# Side-chain swaps in a nanobody against a SelB winged-helix protein

The target is the elongation factor SelB fourth winged-helix domain-containing protein of Ardenticatena maritima, possibly just one domain of it.

Target sequence: MDQLLAAFRAHPTRPPSASEAARMVGEDVLDLLIARGDLVRVSADVLFLPETYAQMVERIQALIRERGSVTVAEVRDQLETSRKYAVALLEHLDERRITRRVGDARVLR

Starting nanobody: QVQLQESGGGLVQAGGSLRLSCAASGSISSANSMGWYRQAPGKQREFVAISVLGMIFYAGSVKGRFTISRDNAKNTVYLQMNSLEPEDTAVYYCNVIIGGRQYWGQGTQVTVSA

The site is mostly helical. Target Val40, Pro50, Tyr53, Ala54, Val57 and Ile98 offer largely nonpolar surface, alongside charged Glu51, Glu58 and Arg96. The nanobody meets it with CDR2, parts of CDR1 and CDR3, and some framework residues. Numbering is sequential along each chain, with no antibody scheme.

All structures and effects on binding here are a model's predictions, presumably sensible but not measured. Each round alters the running best, initially the starting nanobody.

## Round 1: p.Ile50Leu

If p.Ile50Leu is engineered into this binder, the target is predicted to find it an essentially unchanged partner. In CDR2, Ile50 rests against target Pro50 and Glu51, whereas leucine only grazes these and Ala54. The pose shifts, trading some contacts for others with no net benefit, so isoleucine stays.

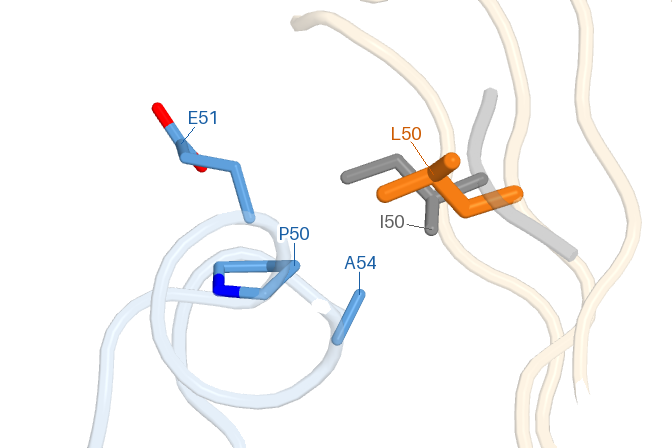
The p.Ile50Leu swap beside target Pro50, Glu51 and Ala54, with the old side chain gray, the new one orange and target residues blue. In every panel, a dashed line is a polar contact in that particular model; the discussion ignores those that don't recur across predictions.

## Round 2: p.Gly99Val

In the p.Gly99Val variant, predicted recognition of the target is poorer than in the running best. Gly99 of CDR3 brushes target Glu58 and Ala62, while valine lies against Arg65. Despite some gains elsewhere, binder Ile97 loses target Ala54 and binder Tyr37 loses target Glu51. The added bulk may unsettle this packing, and glycine is kept.

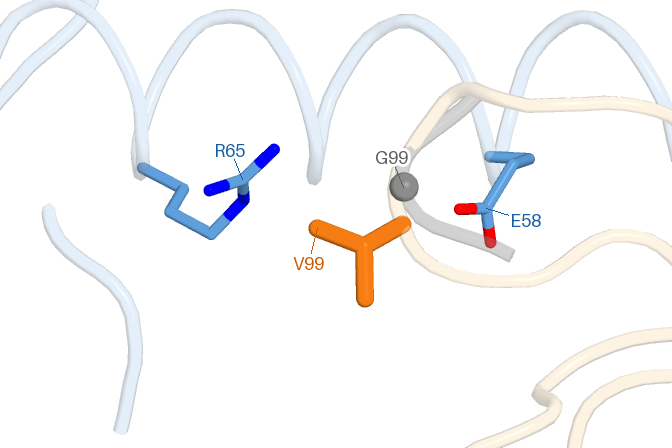
The p.Gly99Val swap near target Glu58 and Arg65, with the old binder laid onto the new pose.

## Round 3: p.Ile97Glu

Following p.Ile97Glu, modelled binding is greatly reduced. Ile97 of CDR3 contacts target Ala54, Gln55 and Glu58, but the variant has no reliable bound arrangement. Glutamate probably spoils nonpolar packing while bringing a negative charge close to target Glu58.

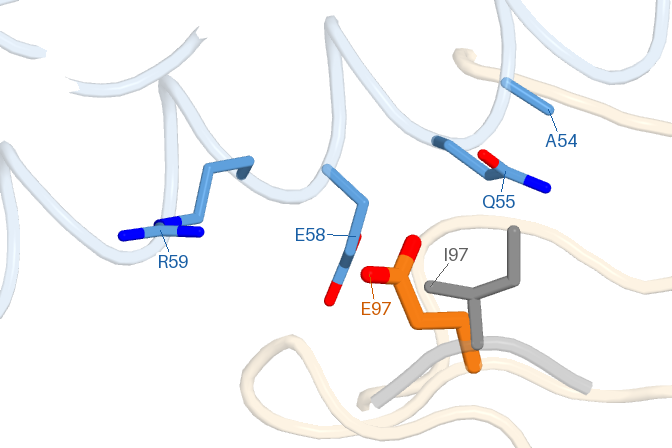
The p.Ile97Glu variant overlaid on the earlier pose, with target Ala54, Gln55, Glu58 and Arg59.

## Round 4: p.Ser33Phe

Computed affinity after p.Ser33Phe stands far below that of the running best. Ser33 of CDR1 lightly touches target Ala54 and Glu58. With phenylalanine the binder cannot be placed with confidence, which suggests too little room for a ring. A light contact need not mean an empty pocket.

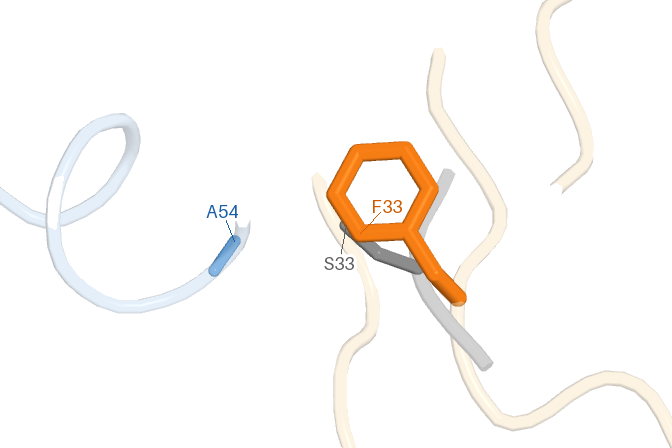
The p.Ser33Phe swap beside target Ala54.

## Round 5: p.Ile50Glu

Given p.Ile50Glu, the model expects sharply diminished binding. Isoleucine's contacts with target Pro50 and Glu51 give way to an uncertain pose. A carboxylate is likely a poor neighbour for both the nonpolar proline ring and the acidic glutamate.

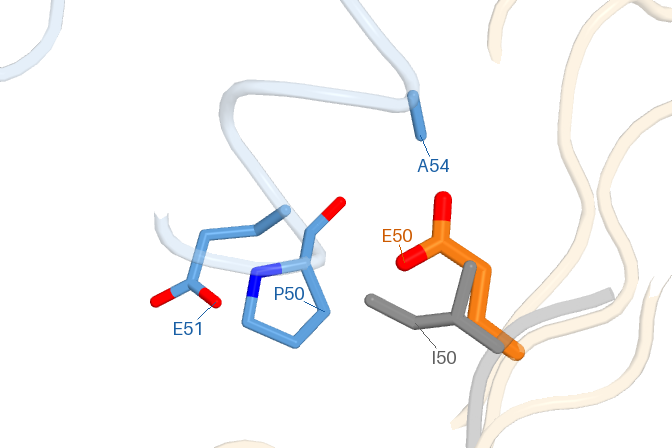
The p.Ile50Glu variant overlaid on the earlier pose, with target Pro50, Glu51 and Ala54.

## Round 6: p.Phe57Thr

With p.Phe57Thr built in, the nanobody is predicted to be a much looser partner. The ring of Phe57, in CDR2, spans target Val40, Pro50 and Tyr53. Threonine is probably too short to cover that patch, and no dependable complex emerges.

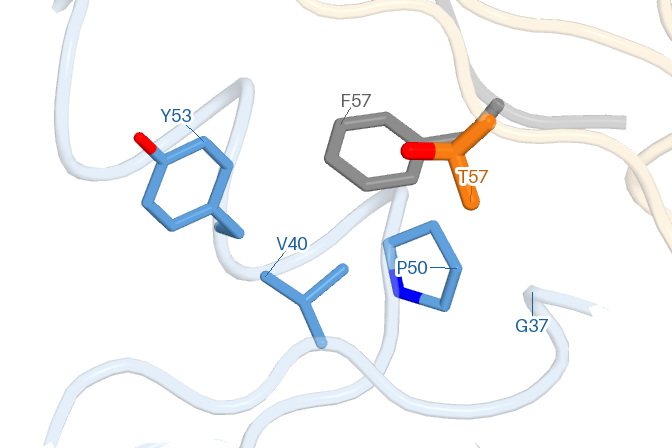
The p.Phe57Thr swap among target Gly37, Val40, Pro50 and Tyr53.

## Round 7: p.Phe57Asp

In the p.Phe57Asp variant, modelled recognition is far poorer than in the running best. The ring that covers target Val40, Pro50 and Tyr53 is again gone, and the pose is unresolved. Since neutral threonine also fares badly, lost hydrophobic surface may explain both results without invoking charge.

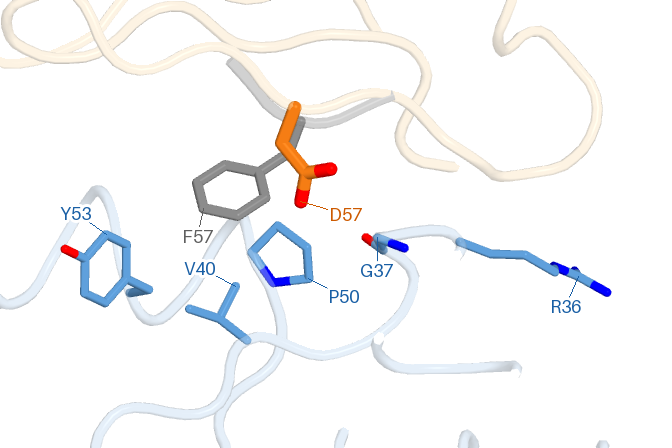
The p.Phe57Asp variant overlaid on the earlier pose, with target Arg36, Gly37, Val40, Pro50 and Tyr53.

## Round 8: p.Val52Met

Following p.Val52Met, predicted binding is reduced. Val52 of CDR2 sits on target Tyr53 and Ala54, and methionine also reaches Val57. However, binder Leu53 loses that same target valine, binder Ile50 exchanges target Pro50 for Ala54, and binder Ile97 loses target Ala54. The longer side chain seems to gain its contact at its neighbours' expense.

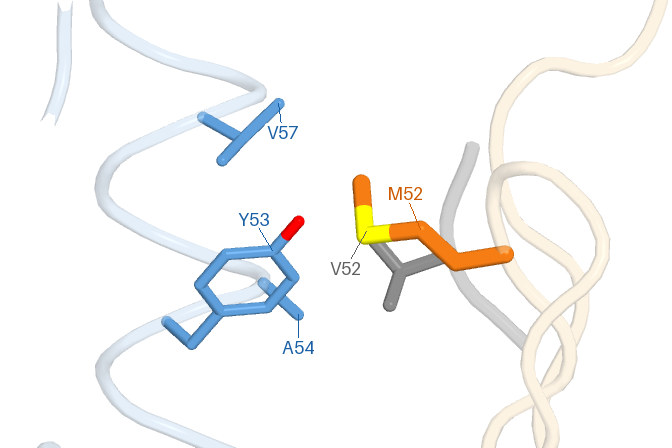
The p.Val52Met swap against target Tyr53, Ala54 and Val57.

## Round 9: p.Ile50Phe

Expected affinity after p.Ile50Phe falls far below that of the running best. Isoleucine fits against target Pro50 and Glu51, but phenylalanine yields no trustworthy placement. Taken with leucine and glutamate, this suggests that binder position 50 needs both nonpolar character and moderate size.

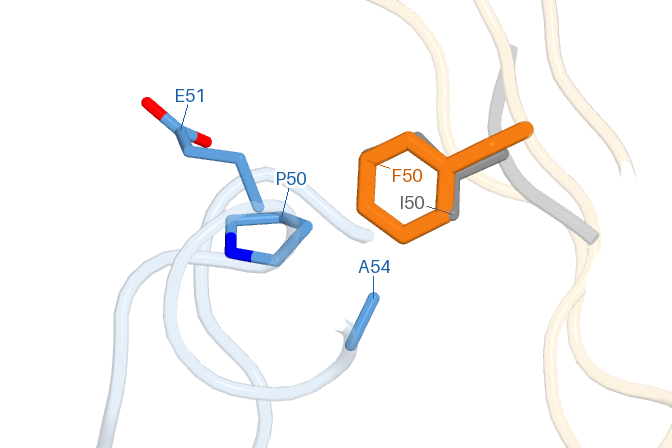
The p.Ile50Phe swap beside target Pro50, Glu51 and Ala54.

## Round 10: p.Met55Glu

Given p.Met55Glu, the model expects roughly unaltered binding. Met55 of CDR2 lies against target Tyr53 and Arg96, while glutamate forms a salt bridge with that arginine. The charge pair plausibly offsets the lost packing. With no clear gain, methionine stays.

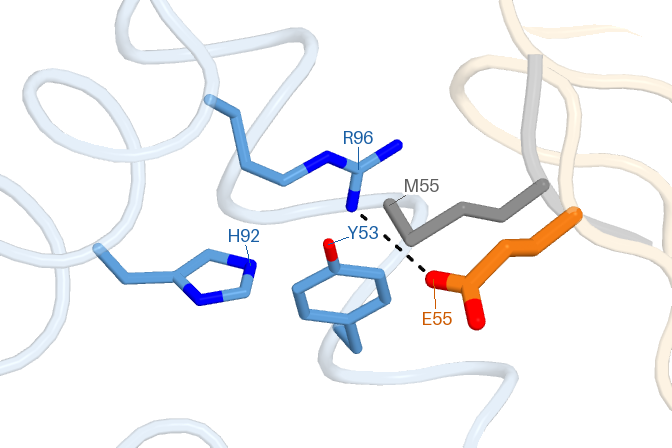
The p.Met55Glu swap near target Tyr53, His92 and Arg96.

## Round 11: p.Ser33Lys

If p.Ser33Lys is introduced, the target is expected to find the binder a far looser partner. Serine skims target Ala54 and Glu58, so lysine might seem able to pair with the acid, yet no convincing pose results. As with phenylalanine, size is the likely obstacle.

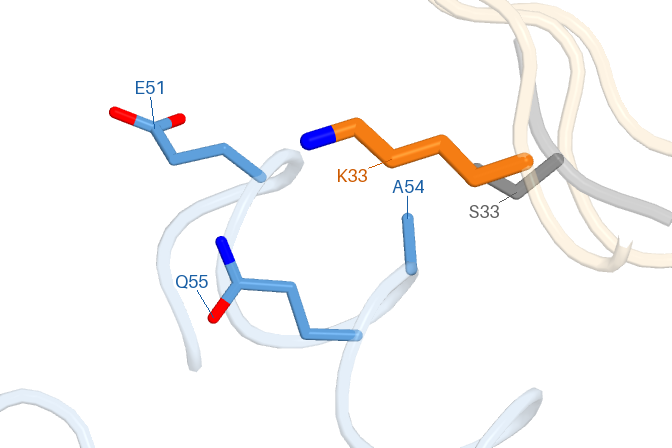
The p.Ser33Lys variant overlaid on the earlier pose, with target Glu51, Ala54 and Gln55.

## Round 12: p.Ile98His

In the p.Ile98His variant, predicted recognition is improved over the running best. Neither residue at this CDR3 position touches the target consistently, so direct contacts do not explain the gain.

Elsewhere, the backbone of binder Gly60 gains a hydrogen bond to target Asp38, and binder Phe47 reaches target Glu51. Binder Ile50 leaves target Pro50 and Glu51 for Ala54. The effect may be indirect, through how the nanobody settles. This variant becomes the running best.

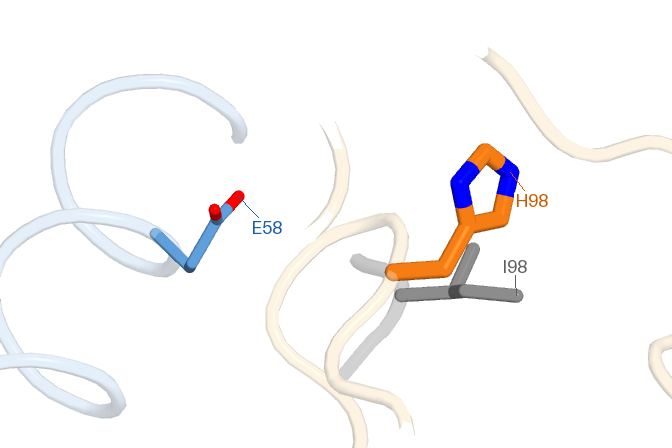
The p.Ile98His swap shown with target Glu58.

## Round 13: p.Ser33Lys with His98 in place

Following p.Ser33Lys in this background, computed binding is greatly reduced. In the running best, binder Ser33 now presses against target Glu58 and hydrogen-bonds to it through the backbone. Lysine again leaves the complex ill defined, consistent with a space that remains cramped.

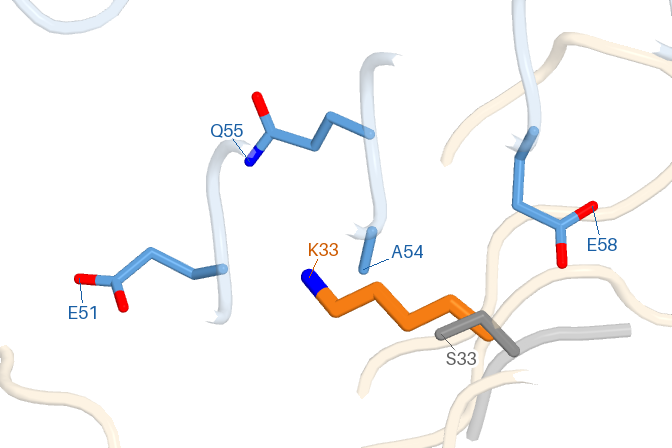
The p.Ser33Lys variant overlaid on the earlier pose, with target Glu51, Ala54, Gln55 and Glu58.

## Round 14: p.Val52Asp

Predicted affinity after p.Val52Asp stands far below that of the running best. Valine covers target Tyr53 and Ala54, whereas the variant finds no reliable seat. Burying aspartate here would probably strip away its water without supplying a partner for its charge.

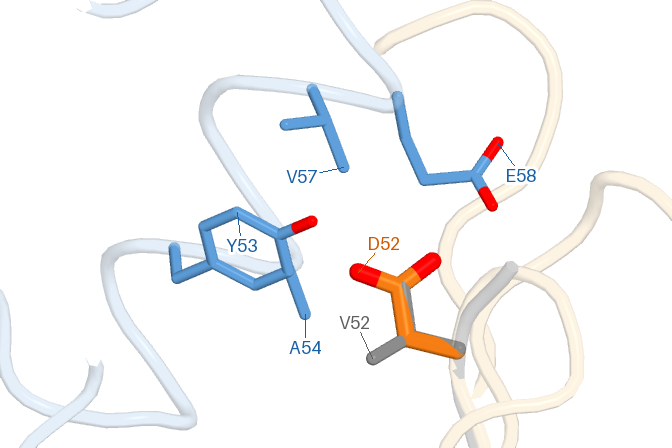
The p.Val52Asp variant overlaid on the earlier pose, with target Tyr53, Ala54, Val57 and Glu58.

## Round 15: p.Leu53Gly

Given p.Leu53Gly, the model expects severely diminished binding. Leu53 of CDR2 nestles against target Val57 and Ile98, and without it the pose is uncertain. Glycine removes the nonpolar side chain and may also make the loop too flexible.

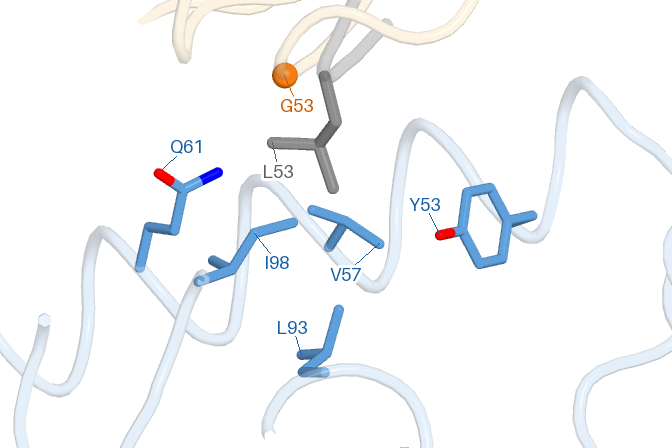
The p.Leu53Gly swap among target Tyr53, Val57, Gln61, Leu93 and Ile98.

## Round 16: p.Ile97Leu

If p.Ile97Leu is engineered into the running best, the target is predicted to find it a tighter partner. Leucine keeps isoleucine's contacts with target Ala54, Gln55 and Glu58. The backbones of binder Gly99 and Gly100 now hydrogen-bond to target Glu58, while binder Ser33 releases that glutamate and binder Tyr37 loses target Glu51.

Moving the side-chain branch away from the backbone may let CDR3 approach more favorably, while preserving the nonpolar character that glutamate lacks here. The swap is carried forward.

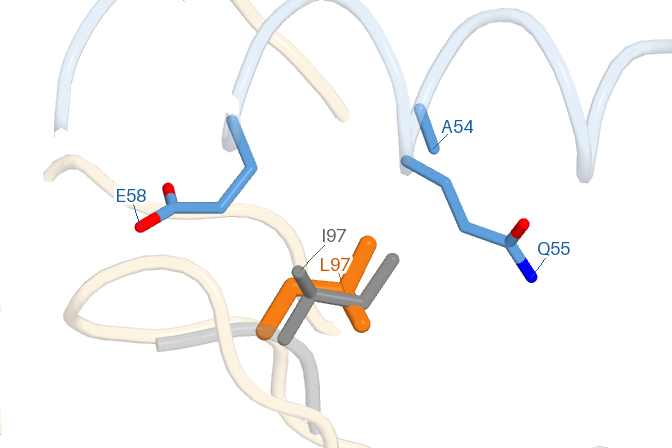
The p.Ile97Leu swap against target Ala54, Gln55 and Glu58.

## The resulting design

The overall best combines p.Ile98His and p.Ile97Leu. It is predicted to bind far better than the starting nanobody, with moderate confidence in the modelled interface.

Final sequence: QVQLQESGGGLVQAGGSLRLSCAASGSISSANSMGWYRQAPGKQREFVAISVLGMIFYAGSVKGRFTISRDNAKNTVYLQMNSLEPEDTAVYYCNVLHGGRQYWGQGTQVTVSA

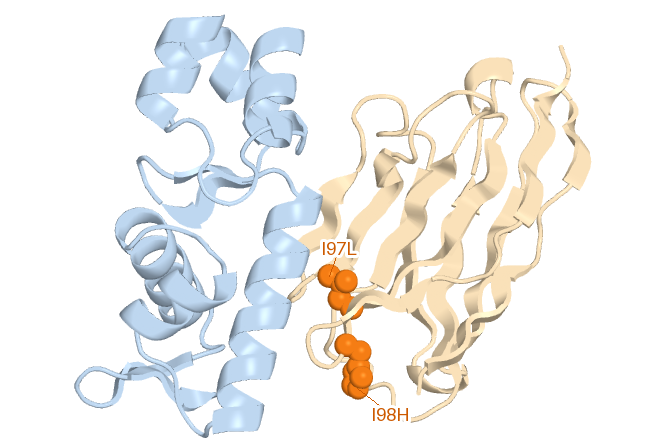
The whole final complex, with the target pale blue, the binder pale orange and the side chains from p.Ile97Leu and p.Ile98His as orange spheres.

## What this target wants from a binder

The predictions favor a nonpolar CDR2 face with closely matched sizes. Binder Phe57 supplies a ring for target Gly37, Val40 and Pro50. Compact Val52 fits target Tyr53 and Ala54, and binder Leu53 covers target Val57 and Ile98. Binder position 50 suits isoleucine or leucine, while position 55 accepts methionine or a glutamate paired with target Arg96. Framework Phe47 and Lys63 add contacts, though neither is tested by a swap.

In CDR3, the predictions favor leucine at 97, histidine at 98 for reasons that remain unclear, and glycine at 99, whose backbone joins that of Gly100 in engaging target Glu58.

They disfavor acids at binder positions 50, 52, 57 and 97, extra bulk at 33, 50, 52 and 99, and trimming the side chains at 53 or 57. An added contact seems worthwhile only if the surrounding interface can accommodate it.